Client: The target is a bacterial methylated-DNA--protein-cysteine methyltransferase.

Target sequence: MKIFYTVMRYPLGVLLVGATERGLCTVQFGDSARALERALRHQYTAVQLQRDKAHLTAWVKALRGYFQGHEIAPHLPLDVQATTFQRRVWKELQKIPYGQTRSYSEIARAIGHPKAARAVARACAANPVPIVIPCHRVIRSDGSLGGYSGGRARKRALLSLERALGQPRAKHS

Starting minibinder: QEEEEEEEEEEEEEDISTFRAKGLRFMKVMFQDLKEAFASGKLSPKEFKEFFKDMKKIYRNMLAMLEELEEEEEEKQ

The two are predicted to dock like this:
């Protein structure tokens, strides 16, 4: 197996974006390209890693569009490994529109497991492709953020970004 | 008279000014959201200060991105 990756700058720092031949497999937040590459090598010790921006062009374009206020196109392929429960949760997350949120309990009810809010939170934390599967859009019922594997500061900032840019033509006309 | 949906097309220029405008809007909303969370009691004063430091870091990174775009533009001239 081979993972192609690139690092891109975005408003909160840098992102590592990685894909197999089948599709996107990892998105990672960081402060420097060097630190992200080191972490990737430690995470994928039995996998051939190749830095290759050309292989990731469609995903880089989609993520740049996201940071400019656009939904990420649903047709771009993912290659993530998941349990049946994780797949159900992540599918539900992808229905949350840009600029909106849901509670963990709402997601649990939507997937038919109304008592499973803690399990939903664990599935959100296990998401290997944040932003693309928008686990940052799930918050606690009281409106507080809850956790985020990229850190609460990034979660807050992503939610504010979506609130600021989610209506690119909200003015008159 | 269908005046000129082209006005929207004319706004498709090279994106330094668009990047700056969206960046300022993002910073404004981020600060407003932080203030609302503090005013509603969802943040302690210590948490507010920490997130404000994060906002300053984001602002610095956005300035670095803008400088990169400006340097690329100068190299083409």
């Amino acid at each position: 197996m081979k993972i192609f990756y690139t690092v891109m700058r975005y408003p909160l720092g840098v992102l590592l974006v990685g894909a197999t031949e089948r599709g996107l497999c990892t998105v990672q937040f960081g402060d420097s390209a060097r630190a992200l590459e080191r972490a990737l090598r430690h995470q994928y010790t039995a996998v051939q890693l190749q830095r290759d921006k050309a292989h990731l062009t469609a995903w880089v374009k989609a993520l740049r569009g996201y940071f400019q206020g656009h939904e990420i196109a649903p047709h771009l392929p993912l290659d993530v490994q998941a349990t049946t429960f994780q797949r159900r949760v992540w599918k539900e997350l992808q229905k949350i529109p840009y600029g909106q949120t849901r509670s963990y309990s709402e997601i649990a009810r939507a997937i038919g497991h109304p008592k499973a809010a803690r399990a939903v939170a664990r599935a959100c934390a296990a998401n290997p492709v944040p932003i693309v599967i928008p686990c940052h859009r799930v918050i606690r019922s009281d409106g507080s953020l809850g956790g985020y594997s990229g850190g609460r500061a990034r979660k807050r900032a992503l939610l504010s970004l979506e609130r600021a840019l989610g209506q690119p033509r909200a003015k008159h006309s | 008279q269908e005046e000129e949906e082209e006005e929207e097309e004319e706004e498709e220029e090279e994106d330094i000014s668009t990047f700056r405008a969206k960046g300022l809007r993002f910073m404004k909303v981020m600060f407003q959201d932080l203030k609302e969370a503090f005013a509603s009691g969802k943040l302690s004063p210590k948490e507010f200060k920490e997130f404000f430091k994060d906002m300053k870091k984001i602002y610095r990174n956005m300035l670095a991105m803008l400088e990169e775009l400006e340097e690329e533009e100068e190299e083409k001239q």

Consultant: All structures and binding outcomes here are computed predictions, not laboratory measurements.

Client: The first step is E8D in the binder. What happens?

Consultant: Predicted binding is about the same, so the starting design remains the reference, the best so far. Neither Glu8 nor Asp8, in the binder's first helix, touches the target consistently.

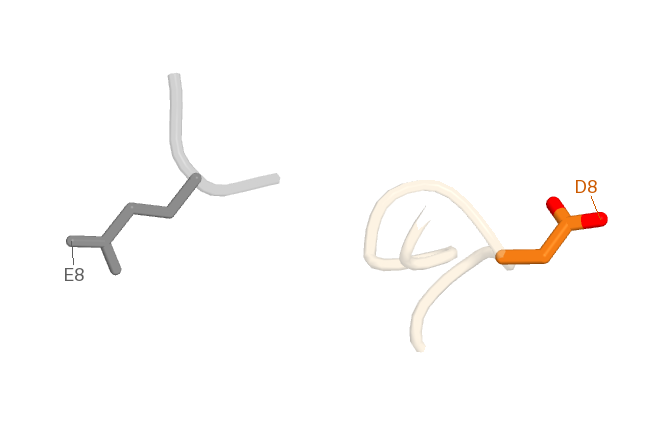
E8D, with no target residue near enough to draw; close-ups show old side chains in gray, new ones in orange and target residues in blue. Here and below, any dashes link polar atoms that lie close in one sampled model; only those that persist from model to model count as bonds in the text.

Client: And V29H?

Consultant: It is expected to hurt badly. Val29, in the binder's second helix, rests against the target's Ser160 and Ala164. With histidine, no reliable binding arrangement emerges, perhaps because a larger, polar ring fits poorly so close to the target helix.

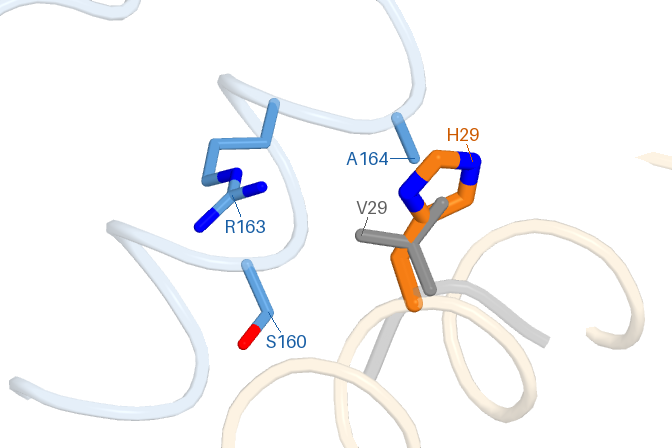
V29H beside target Ser160, Arg163 and Ala164.

Client: What about F26L, L34V, F51L and I58V together?

Consultant: They underperform severely in silico. In the reference, binder Phe26 nestles among target Leu12, Ala157, Ser160 and Leu161, while Leu34 grazes Arg156. From the binder's third helix, Phe51 meets Ala153 and Ile58 meets Leu12. Each substitution shrinks a hydrophobic side chain, which may loosen the fit, but the complex is too uncertain to show which matters.

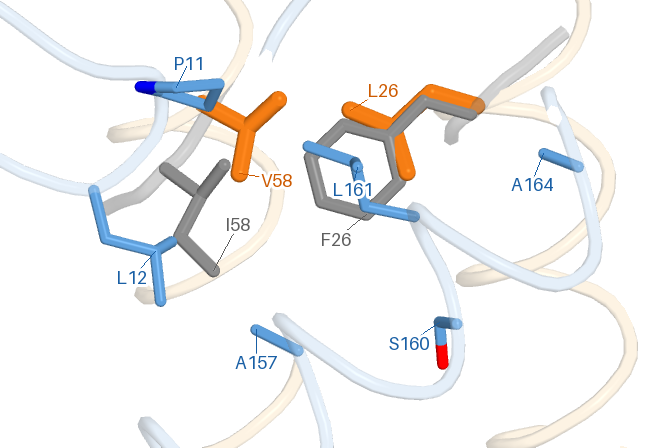
F26L and I58V near target Pro11, Leu12, Ala157 and Leu161.

Client: How do E11R, F26L, K42Q and F51Y fare?

Consultant: This set is predicted to impair binding greatly, and gives no dependable placement. Binder Glu11 has no lasting target contact to lose, and loop residue Lys42 only brushes target Asp142 and Gly143. Losing the Phe26 ring is again a suspect, though the hydroxyl added at binder position 51 could also contribute.

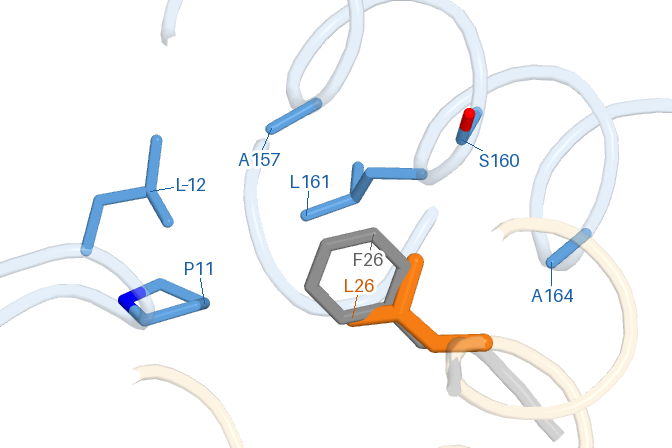
F26L facing target Leu12, Ala157, Ser160 and Leu161.

Client: What does M30F do?

Consultant: It is expected to hurt. Binder Met30 lies against target Ala157 and Ser160, and phenylalanine reaches Arg156 as well. Despite some gains elsewhere, binder Phe26 loses target Leu12 and binder Phe51 loses Ala153. The rigid ring may be unsettling its neighbors.

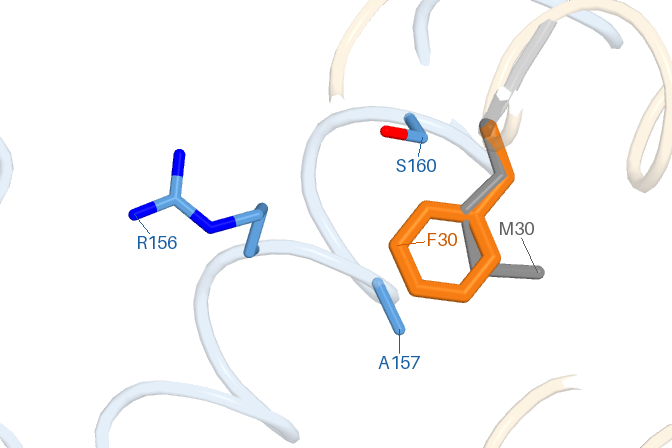
M30F against target Arg156, Ala157 and Ser160.

Client: And E8R?

Consultant: Predicted binding hardly moves. Binder position 8 still has no persistent partner on the target, which probably explains why reversing its charge matters so little.

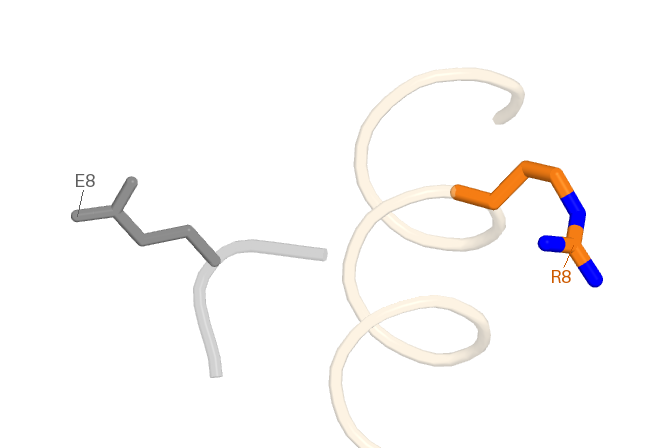
E8R, with no target residue close enough to show.

Client: What comes of M62E?

Consultant: It is predicted to impair binding sharply. Met62, in the binder's third helix, covers target Pro11, which glutamate scarcely reaches. Binder Phe26 picks up a contact with that proline, but a charged group is probably a poor replacement against its nonpolar ring.

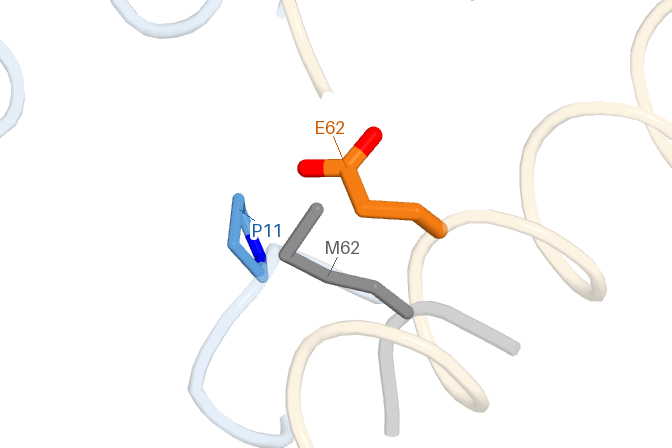
M62E next to target Pro11.

Client: Suppose we combine K22T, F26W, L43E and M62W?

Consultant: The combination underperforms by a wide margin in silico, and the binder shifts position. Binder Lys22 hydrogen-bonds to the target's Gln68 backbone and touches Leu165; threonine gives up both for Pro11. Binder Trp26 spreads further, reaching target Tyr10, Phe67 and Leu158, and Trp62 stays on Pro11. Where binder Leu43 only skims target Arg156, glutamate forms salt bridges with Arg152 and Arg156. Added contacts need not mean a better fit: the bulky tryptophans may displace the binder, though no substitution is isolated.

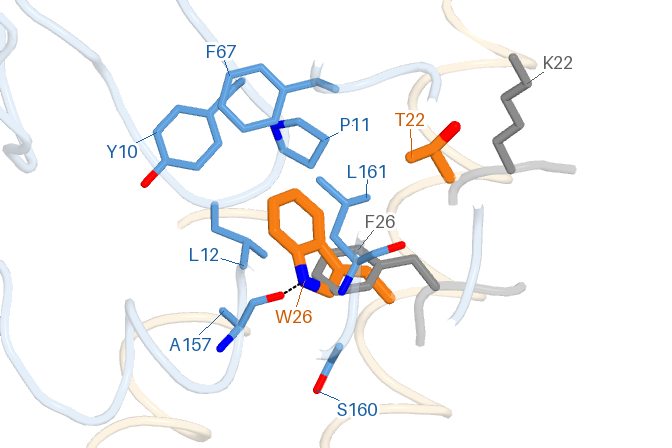
F26W and K22T around target Tyr10, Pro11, Leu12, Phe67, Ala157 and Leu161.

Client: How about E8L, R25A, F26L and I58V?

Consultant: These are expected to hurt considerably, leaving no trustworthy model of the complex. Binder position 8 has been tolerant, but the others trim the side chains facing target Ala164, Leu161 and Leu12. Every set containing F26L so far fares badly, which points to Phe26 without proving its role.

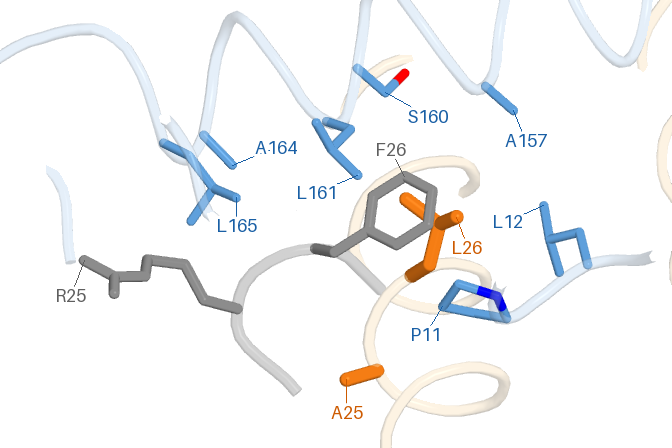
F26L and R25A near target Leu12, Leu161, Ala164 and Leu165.

Client: What is the result of F51E?

Consultant: It is predicted to improve binding and becomes the reference. Binder Phe51 touches target Ala153, whereas glutamate forms salt bridges with neighboring Arg152 and Arg156. An acid plausibly suits this positively charged patch better than a ring does. The binder also shifts, bringing its Leu34 onto target Arg156, Lys42 onto Gly143 and Phe26 onto Pro11, while Lys22 loses its packing against Gln68.

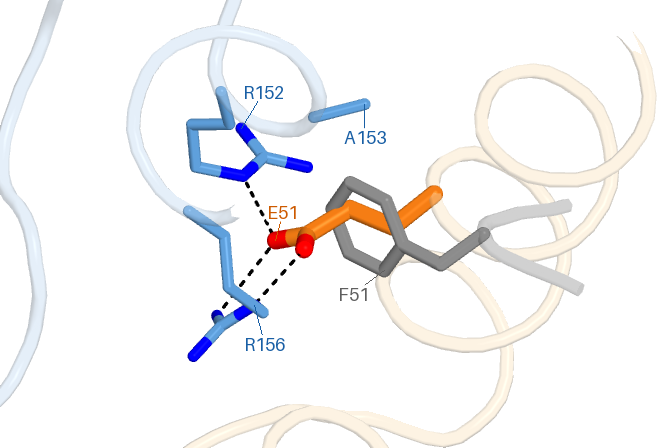
F51E with target Arg152, Ala153 and Arg156.

Client: With Glu51 in place, what about Q1D, E9L, M30F and D54E?

Consultant: Together they outperform the reference in silico and are all carried forward. Binder positions 1 and 9 make no regular target contact before or after. Binder Phe30 adds target Arg156 to the contacts of Met30, and Glu54 sits on Ala153 as Asp54 does. Binder Glu47 gains a salt bridge to target Arg152 while Glu50 loses one, and Phe26 leaves Pro11. Since M30F alone is unfavorable in the starting design, it may fit better beside Glu51, or its companions may supply the gain.

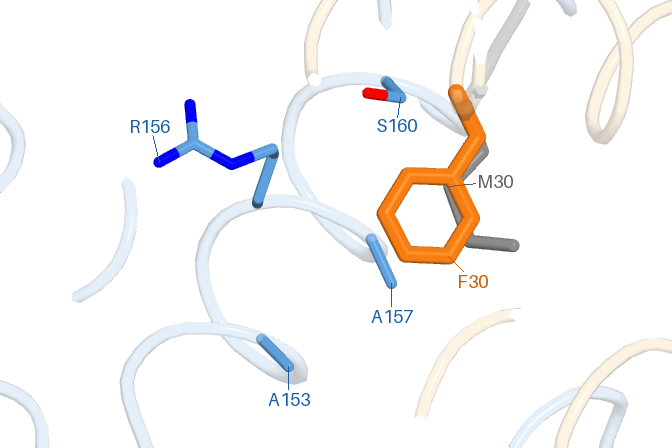
M30F among target Ala153, Arg156, Ala157 and Ser160.

Client: What does N61D do to this reference?

Consultant: It is expected to hurt. Asn61, in the binder's third helix, hydrogen-bonds to target Arg9 and the backbone of Tyr10 and Pro11. Aspartate loses those bonds and sits only loosely by the loop. The likely reason is that an amide can donate hydrogen bonds to backbone oxygens, while a carboxylate cannot.

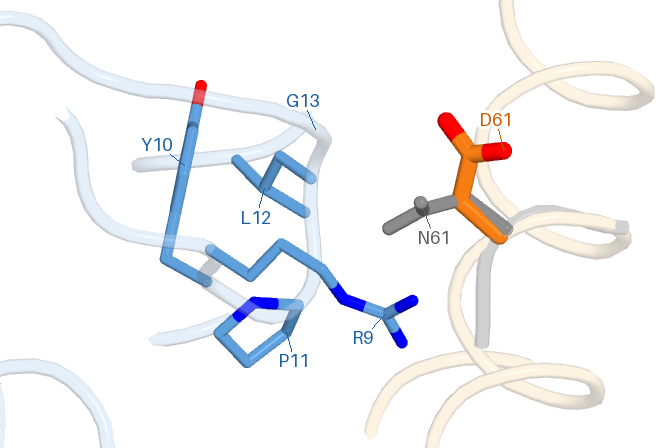
N61D alongside target Arg9, Tyr10, Pro11, Leu12 and Gly13.

Client: And F26N, F30Y, D33E and I58F as one step?

Consultant: They are predicted to impair binding heavily, with no convincing docked structure. The set makes binder positions 26 and 30 more polar and enlarges Ile58 beside target Leu12. It also lengthens binder Asp33, which hydrogen-bonds to target Ser160 and pairs with Arg163. Any of these could spoil the fit.

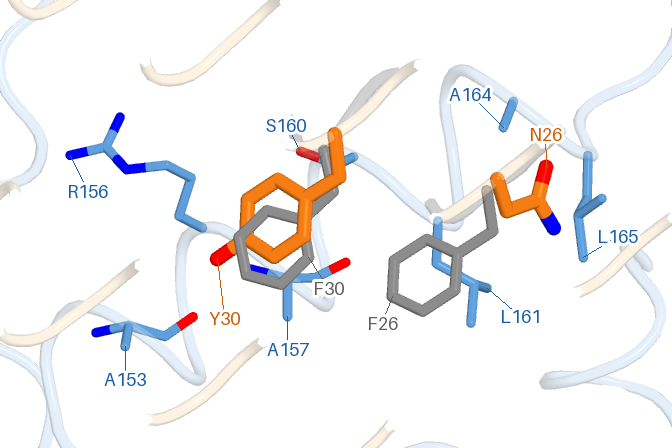
F26N and F30Y, overlaid on the reference pose, near target Arg156, Ala157, Ser160 and Leu161.

Client: What about E8D on the current reference?

Consultant: It performs about equally in silico and is not kept. Binder Glu8 has no stable contact, and Asp8 comes just within reach of target Lys53 and Arg64, apparently too loosely to matter.

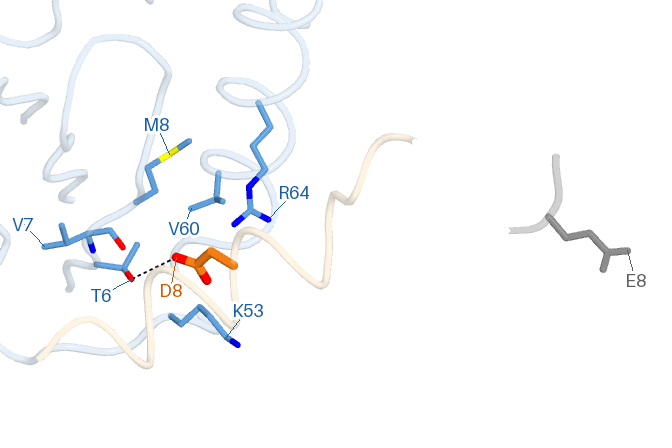
E8D near target residues including Met8, Lys53, Val60 and Arg64.

Client: And F30Q?

Consultant: Glutamine underperforms in silico. Binder Phe30 spans target Arg156, Ala157 and Ser160, but Gln30 keeps only Ser160, and binder Asp33 also slips off Arg156. This suggests the site prefers a nonpolar surface.

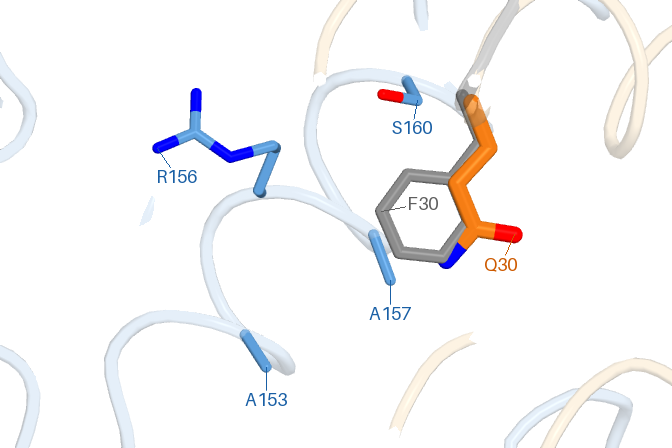
F30Q by target Ala153, Arg156, Ala157 and Ser160.

Client: Which design is best overall?

Consultant: The one carrying F51E plus Q1D, E9L, M30F and D54E. It far outperforms the start in silico, with a confidently predicted interface.

Its sequence is: DEEEEEEELEEEEEDISTFRAKGLRFMKVFFQDLKEAFASGKLSPKEFKEEFKEMKKIYRNMLAMLEELEEEEEEKQ

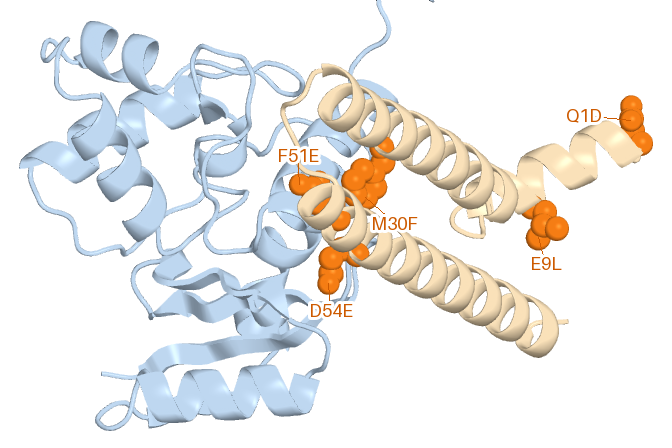
The final complex, with the target pale blue, the binder pale orange and side chains that differ from the start as orange spheres.

Client: What does this target want from a binder?

Consultant: The predictions favor a hydrophobic center with well-placed polar partners around it. The center uses binder Phe26 and Ile58 at target Leu12, Met62 on Pro11, and compact Val29 and nonpolar Phe30 along the helix bearing Ser160. The case for Phe26 and Ile58 rests on contacts and combined substitutions, and the ring at position 30 seems to depend on its surroundings.

Around this, the models favor acids facing target arginines: most clearly binder Glu51 by Arg152 and Arg156, and, judging from contacts, Glu47 at Arg152, Asp33 at Arg163 and Glu68 at Arg9. The backbone of target Tyr10 and Pro11 calls for an amide such as binder Asn61.

Acids do not suit every site, however. The predictions argue against them at binder positions 61 and 62, and against histidine at 29, glutamine at 30, and resizing several central side chains at once.